Engineer: A tryptophan sits on a helix of our target, an Enterobacterales tail fiber assembly protein, and a nanobody is modelled against it.

Target: YGYGECVMFYSTEIGFTVGRMSDSQVEITDDYWSELVIGQAGGKGIIANESGFPELSDPAPLTHDQQVAIANQKKAELLAAATFAISPLQYAVTAGIATDEEAARLTSWEDYRVAVMRTDTSTAPDIEWPTRPV

Starting nanobody: QVQLVESGGGLVQAGGSLRLSCAASGYTDSILLVGWFRQAPGKEREGVAAMNLLNGKLLYADSVKGRFTISRDKGKNTVYLQMDSLKPEDTATYYCAANVPTPSGGQEWHWGQGTQVTVSS

Co-folded model of the target and the binder:
Amino acid sequence: YGYGECVMFYSTEIGFTVGRMSDSQVEITDDYWSELVIGQAGGKGIIANESGFPELSDPAPLTHDQQVAIANQKKAELLAAATFAISPLQYAVTAGIATDEEAARLTSWEDYRVAVMRTDTSTAPDIEWPTRPV
Amino acid sequence: QVQLVESGGGLVQAGGSLRLSCAASGYTDSILLVGWFRQAPGKEREGVAAMNLLNGKLLYADSVKGRFTISRDKGKNTVYLQMDSLKPEDTATYYCAANVPTPSGGQEWHWGQGTQVTVSS
């Protein structure tokens, strides 16, 4: 129906906007914009070509910061799981009631927790996580 | 902010029909595009039908053209998906979604929680 200019504006810095917000934005039609954002909602990425014009691509790769954030969350979860496993074993050893098997398990979980603590997540996604004890 | 609530999902035999509803509330005047997506287990989410509110055009996935119809009741802020001639491959969780501008000048998708549609042979 009643439409003046049926366009959207795009730049990699701002994304899509209804009005022009920067001279660096390129103009695209509303129809093409809708195709792009529907594809993005379905898991596709959007990459600017050499002229700055947006195109659909395979699923967007995570940014390095996003990869680091995901790795830090995993690290925190692994540390919490190790602490949960260690707590009862530590008491058994300290109180002198641990079996040999329990003492060995404590050592394995303690070594694992230190290895997880020392894991450098700034190298995401190329991280070698320590092997979880049984 | 926009809130979306889907309803109307269920179990239906192949060849049957269902009508999904999406009640939109909040700052609905800012919606740029609204529509339906679906995701089956082990598959990527896909667009099913959408309404471009900037130009009034309707969009359909090729797999549903002629079988599904998107419509809107402006008075109720409700978007519908009429699904006819349903096939087992239409089995999925169906999501209502709306694209809105952000304060920073970009835009983002808002999603409902989804409604299950199961089509049996």

What surrounds that tryptophan?

Analyst: It is the target's Trp33, numbering each chain sequentially rather than by an antibody scheme. The nanobody's CDR1 and CDR3 loops meet it, CDR2 reaches target Asp30 and Asp31, and the framework covers target Ile38 and Ala41. All structures and verdicts here are computed predictions, with no affinity measured. Each step edits the nanobody and is compared with the baseline, the best design so far.

Engineer: Take L32V, L54T and S104K. In CDR1, Leu32 rests on target Val18 and Trp33; in CDR2, Leu54 meets Met8, Asp30 and Trp33; in CDR3, Ser104 grazes Met21.

Analyst: The calculation disfavors them and yields no reliable pose. Shortening both leucines may leave the target's Trp33 poorly covered.

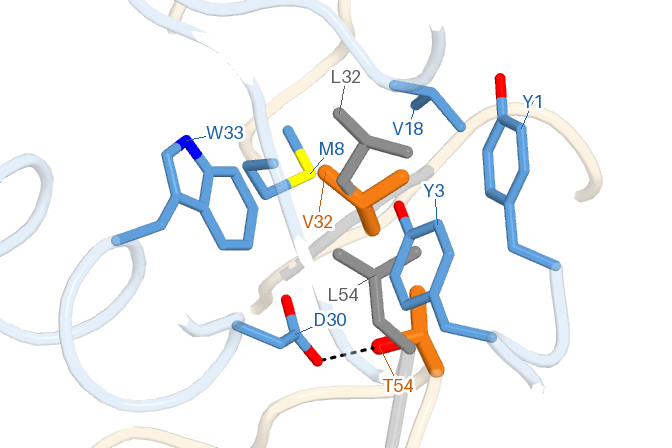
L54T and L32V near target Met8, Val18, Asp30 and Trp33, with old side chains gray, new ones orange and target residues blue. In every panel, a dashed line is a polar contact in that particular model; the description keeps to bonds found in a majority of the models.

Engineer: What about L54K, N55E and G105Y? Beside Leu54, Asn55 hydrogen-bonds to target Asp31, while CDR3's Gly105 skims Ile14, Phe16, Thr17 and Met21.

Analyst: This set is disfavored, with the docking uncertain. Glutamate could repel the target's aspartates, though the edits are not separated.

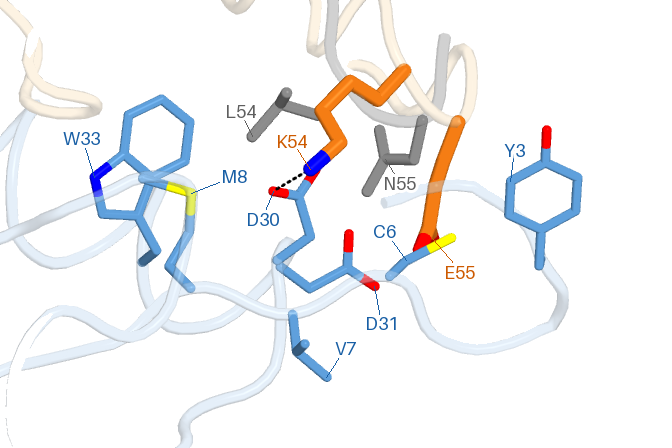
L54K and N55E near target Met8, Asp30, Asp31 and Trp33.

Engineer: Consider G106I, Q107V and W109M in CDR3. Gly106 brushes target Ile14, Phe16 and Thr17. Gln107 contacts Phe16 and hydrogen-bonds to Trp33. Trp109 covers Val37 and Ala41, bonding to Val37's backbone.

Analyst: They are disfavored by the calculation. Ile106 reaches target Met21 and Val107 pairs with Phe16's backbone, but Met109 scarcely meets the helix. Losing tryptophan's broad ring and hydrogen bond may outweigh the gains.

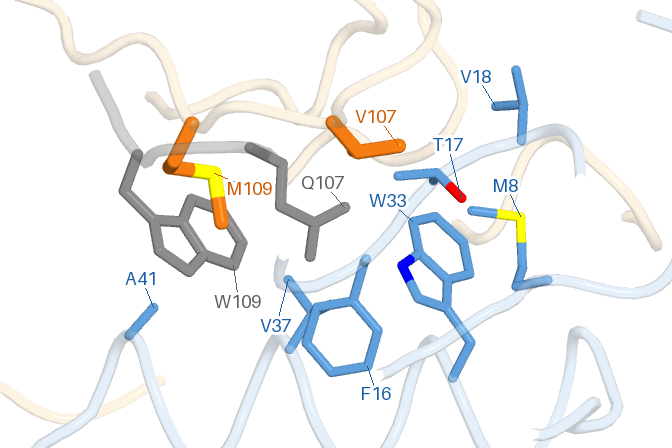
Q107V and W109M near target Phe16, Trp33, Val37 and Ala41.

Engineer: And N52G, L54P and S104G? CDR2's Asn52 bonds to target Asp30's backbone, Leu54 lies against Trp33, and Ser104 is just within reach of Met21.

Analyst: The calculation strongly disfavors these, and no dependable pose emerges. Glycine and proline might distort CDR2 while removing its contacts.

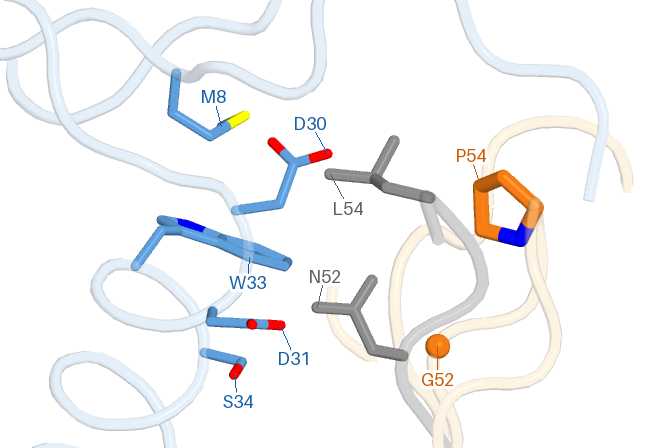
L54P and N52G, overlaid on the earlier pose, near target Asp30 and Trp33.

Engineer: How do N55S and S104N fare, replacing the partners of target Asp31 and Met21?

Analyst: They are disfavored. Both contacts survive and others appear, while the nanobody's Leu54 leaves target Met8. The contacts offer no clear explanation.

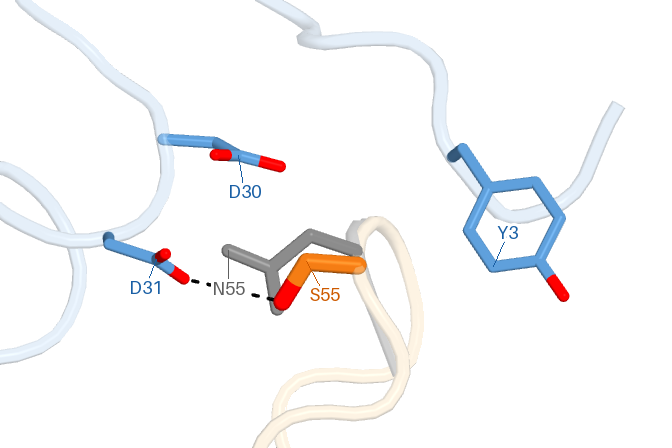
N55S near target Asp30 and Asp31.

Engineer: What does Q107T do alone, replacing the glutamine against target Phe16 and Trp33?

Analyst: It is favored by the calculation and enters the baseline. Thr107 keeps Phe16 but loses the Trp33 hydrogen bond, and the nanobody's Asn99 now leans on that ring. A shorter side chain may let CDR3 settle against the target's strand.

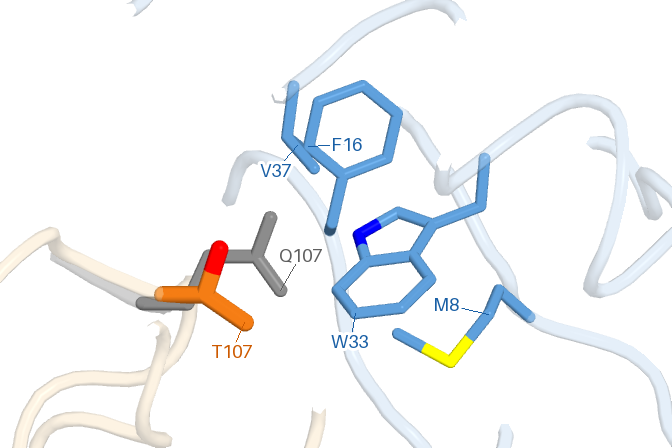
Q107T near target Phe16 and Trp33.

Engineer: Now G105H, where glycine lightly touches target Ile14, Thr17 and Met21.

Analyst: The calculation disfavors it. His105 settles on Met21, but the nanobody's Leu32, Leu54 and Thr107 lose target Val18, Met8 and Phe16, respectively. The added bulk seems to shift the fit.

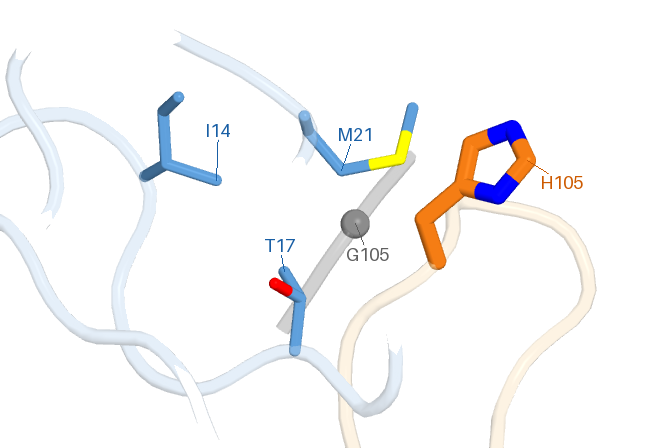
G105H near target Ile14, Thr17 and Met21.

Engineer: Take L33Y, G106N and T107I. CDR1's Leu33 nestles against target Trp33, Ser34 and Ile38, Gly106 makes backbone bonds with Ile14 and Phe16, and Thr107 contacts Phe16.

Analyst: These are heavily disfavored, without a trustworthy pose. Tyrosine might crowd the helix, or the other edits might upset the strand pairing.

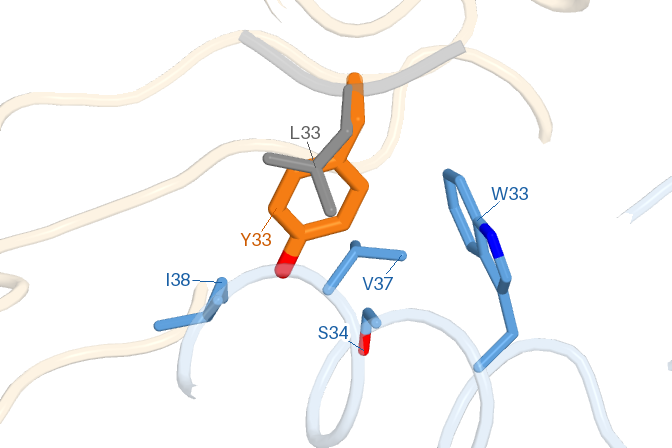
L33Y, overlaid on the earlier pose, near target Trp33, Ser34 and Ile38.

Engineer: What of P101R, G105H and G106R, all in CDR3? Pro101 has no stable partner, Gly105 skims target Met21, and Gly106 pairs with the strand.

Analyst: The calculation favors the trio, which carries forward. Arg101 lies on target Val18, His105 pairs with Val18's backbone and touches Met21, and Arg106 rests on Ile14 and bonds to its backbone. Arginine probably suits this edge because its long stem covers nonpolar groups while its tip remains free to hydrogen-bond.

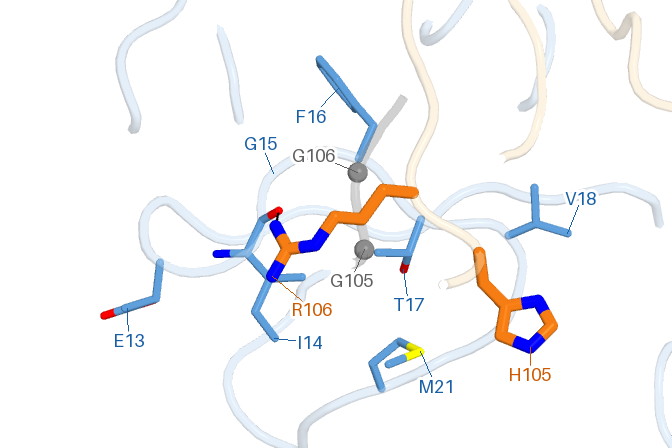
G106R and G105H near target Ile14, Phe16, Val18 and Met21.

Engineer: Suppose H105G removes that histidine from target Val18 and Met21.

Analyst: The calculation is about indifferent, so His105 stays. Glycine keeps the Val18 backbone bond, which needs no side chain. The preceding gain therefore likely comes from one or both arginines.

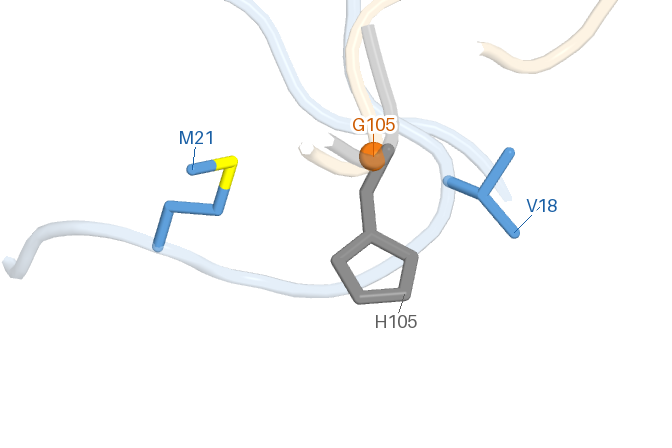
H105G near target Val18 and Met21.

Engineer: Next are A50I, L54Y and H105T. CDR2's Ala50 grazes target Ile38, Leu54 meets Asp30 and Trp33, and His105 contacts Val18 and Met21.

Analyst: They are disfavored by a wide margin. Ile50 presses on Ile38 and Thr105 keeps the Val18 bond. Tyr54 trades Trp33 for Cys6 and Met8, and the nanobody's Asn52 loses its Asp30 bond. Extra bulk may displace CDR2.

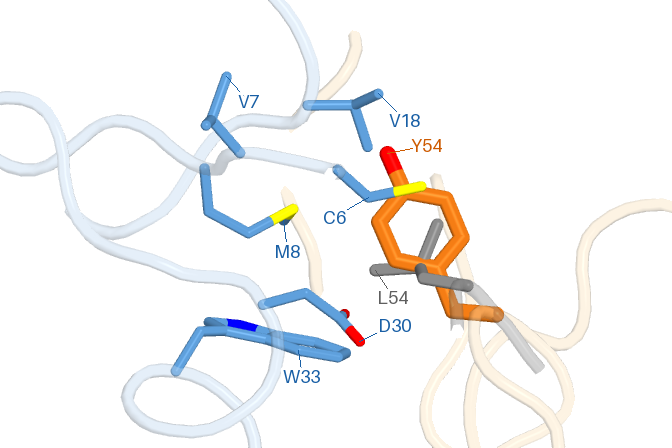
L54Y near target Cys6, Met8, Asp30 and Trp33.

Engineer: And L32F with T107I? Both old residues touch target Trp33, and Thr107 also lies on Phe16 and pairs with its backbone.

Analyst: The calculation sharply disfavors the pair and cannot place it confidently. Space around Trp33 may be tight. Both variants with Ile107 fare badly, though neither isolates it.

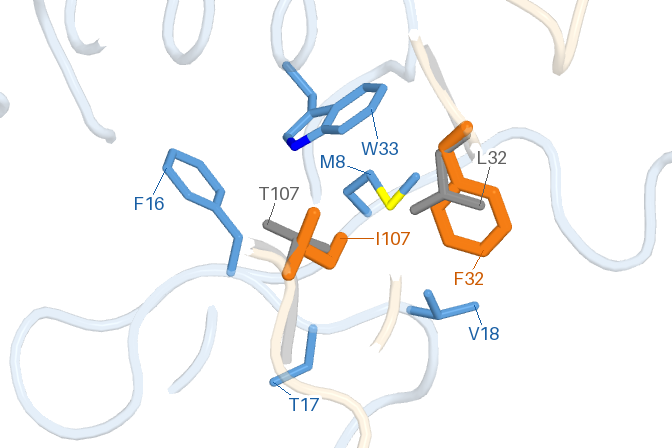
T107I and L32F near target Phe16 and Trp33.

Engineer: How about N55Y and R101P? Asn55 hydrogen-bonds to target Asp30 and Asp31, and Arg101 covers Val18.

Analyst: These are strongly disfavored, leaving the pose unresolved. Tyrosine may fit poorly beside the aspartates, and proline cannot match arginine's reach.

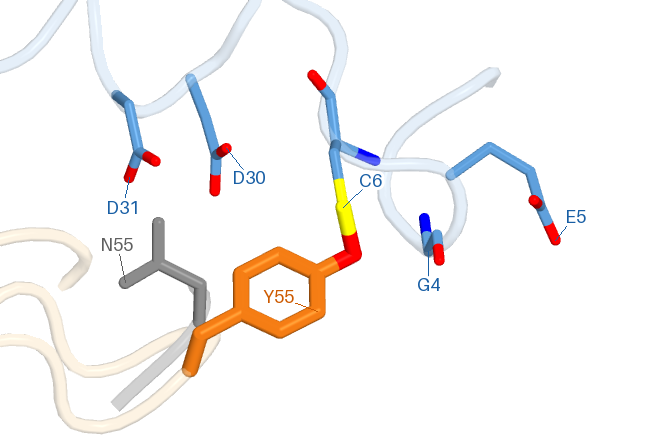
N55Y near target Asp30 and Asp31.

Engineer: Consider V34I in CDR1, L54R and T102L in CDR3. Of the old residues, only Leu54 has steady partners, target Asp30 and Trp33.

Analyst: The set is favored and joins the baseline. Arg54 forms a salt bridge with target Asp30 and bonds to Val7's backbone, while the nanobody's Asn52 switches from Asp30 to Ser34. Charge pairing plausibly helps, but Lys54 was in a disfavored set, and Ile34 and Leu102, still without partners, could act indirectly.

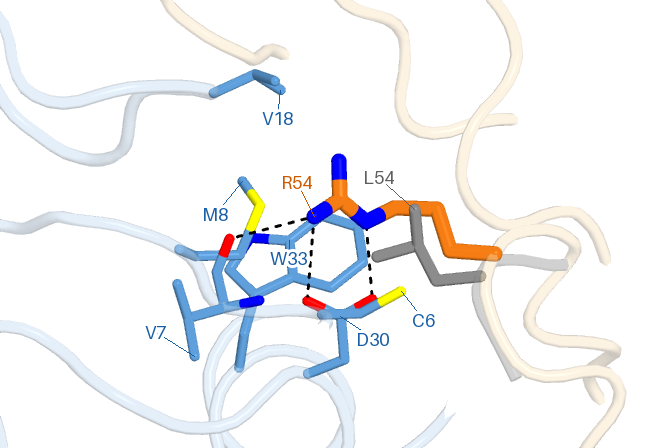
L54R near target Val7, Asp30 and Trp33.

Engineer: What about A50L, N99V and R106G? Ala50 skims target Ile38, CDR3's Asn99 rests on Trp33, and Arg106 holds Ile14.

Analyst: The calculation disfavors them. Leu50 meets Ile38 and Val99 keeps Trp33, but Gly106 only brushes Phe16 and Thr17. Giving up Ile14 is a plausible cost.

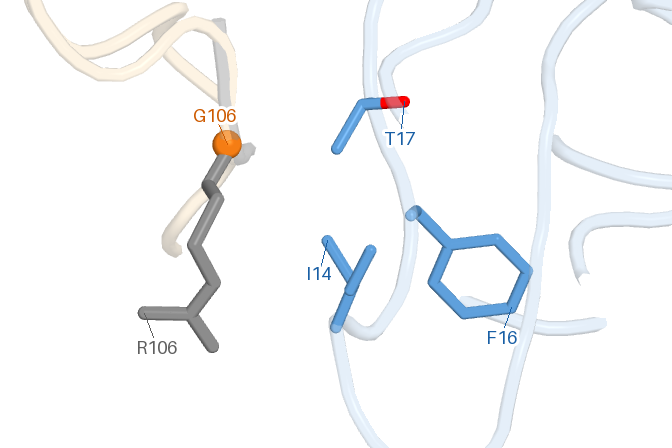
R106G near target Ile14, Phe16 and Thr17.

Engineer: Take N99R, R106V and T107A, whose old residues meet target Trp33, Ile14 and Phe16's backbone, respectively.

Analyst: They are heavily disfavored. Arg99 spans Trp33 and Val37, and Ala107 keeps its backbone bond. However, Val106 hardly reaches Ile14 and the nanobody's His105 loses its Val18 bond, suggesting that CDR3 loosens.

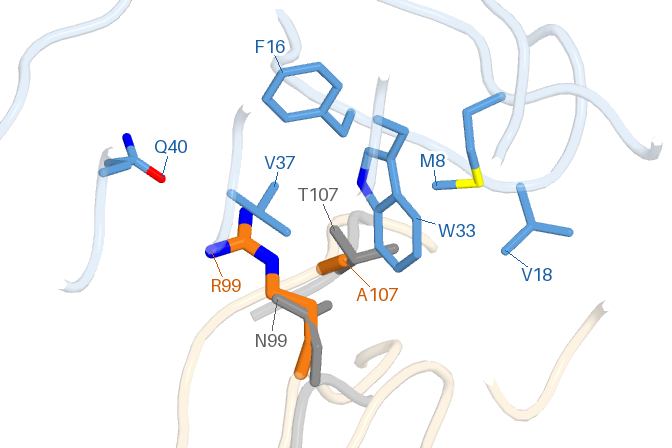
N99R and T107A near target Phe16, Trp33 and Val37.

Engineer: And N55T with H105R? Asn55 bonds to target Asp31, while His105 pairs with Val18 and touches Met21.

Analyst: This pair is favored by the calculation and is kept. Thr55 retains the Asp31 bond and fits against both aspartates, although the nanobody's Lys57 loses its Asp31 salt bridge. Arg105 keeps histidine's contacts and adds bonds to the backbone of target Val18 and Arg20. Either closer packing or arginine's reach could explain the gain.

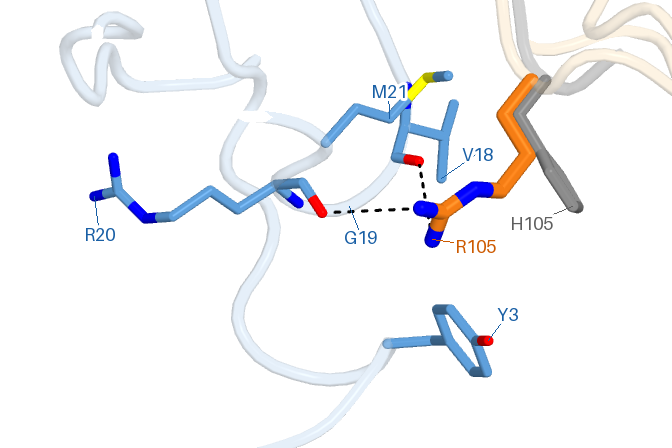
H105R, with the old nanobody overlaid on the new pose, near target Val18, Arg20 and Met21.

Engineer: Which design comes out best overall?

Analyst: That one, which is strongly favored over the start and has a confident predicted interface. It carries V34I, L54R, N55T, P101R, T102L, G105R, G106R and Q107T.

Final nanobody: QVQLVESGGGLVQAGGSLRLSCAASGYTDSILLIGWFRQAPGKEREGVAAMNLRTGKLLYADSVKGRFTISRDKGKNTVYLQMDSLKPEDTATYYCAANVRLPSRRTEWHWGQGTQVTVSS

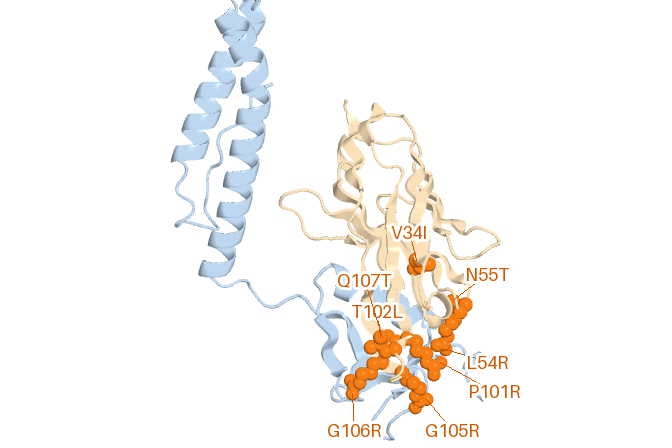
The whole final complex, with the target pale blue, the nanobody pale orange and changed side chains as orange spheres.

Engineer: So what does this target want from a binder?

Analyst: The predictions favor modest side chains around its Trp33, supplied by the nanobody's Leu32, Leu33, Asn99 and Thr107. Further along the helix, they favor keeping Phe37, Trp109 and Trp111 over the target's nonpolar Val37, Ile38 and Ala41. Near target Asp30 and Asp31, they favor Arg54 beside small hydrogen-bonding residues, Asn52 and Thr55. Along the target's stretch from Ile14 to Met21, they favor backbone pairing and long arginines at nanobody positions 101, 105 and 106.

They lean against new aromatics at nanobody positions 32, 33, 54 and 55, an acid at 55, isoleucine at 107, and trimming Arg106 or Trp109. Those cautions come from combined edits, so they are less certain than the preference for Thr107 over glutamine, which appears on its own.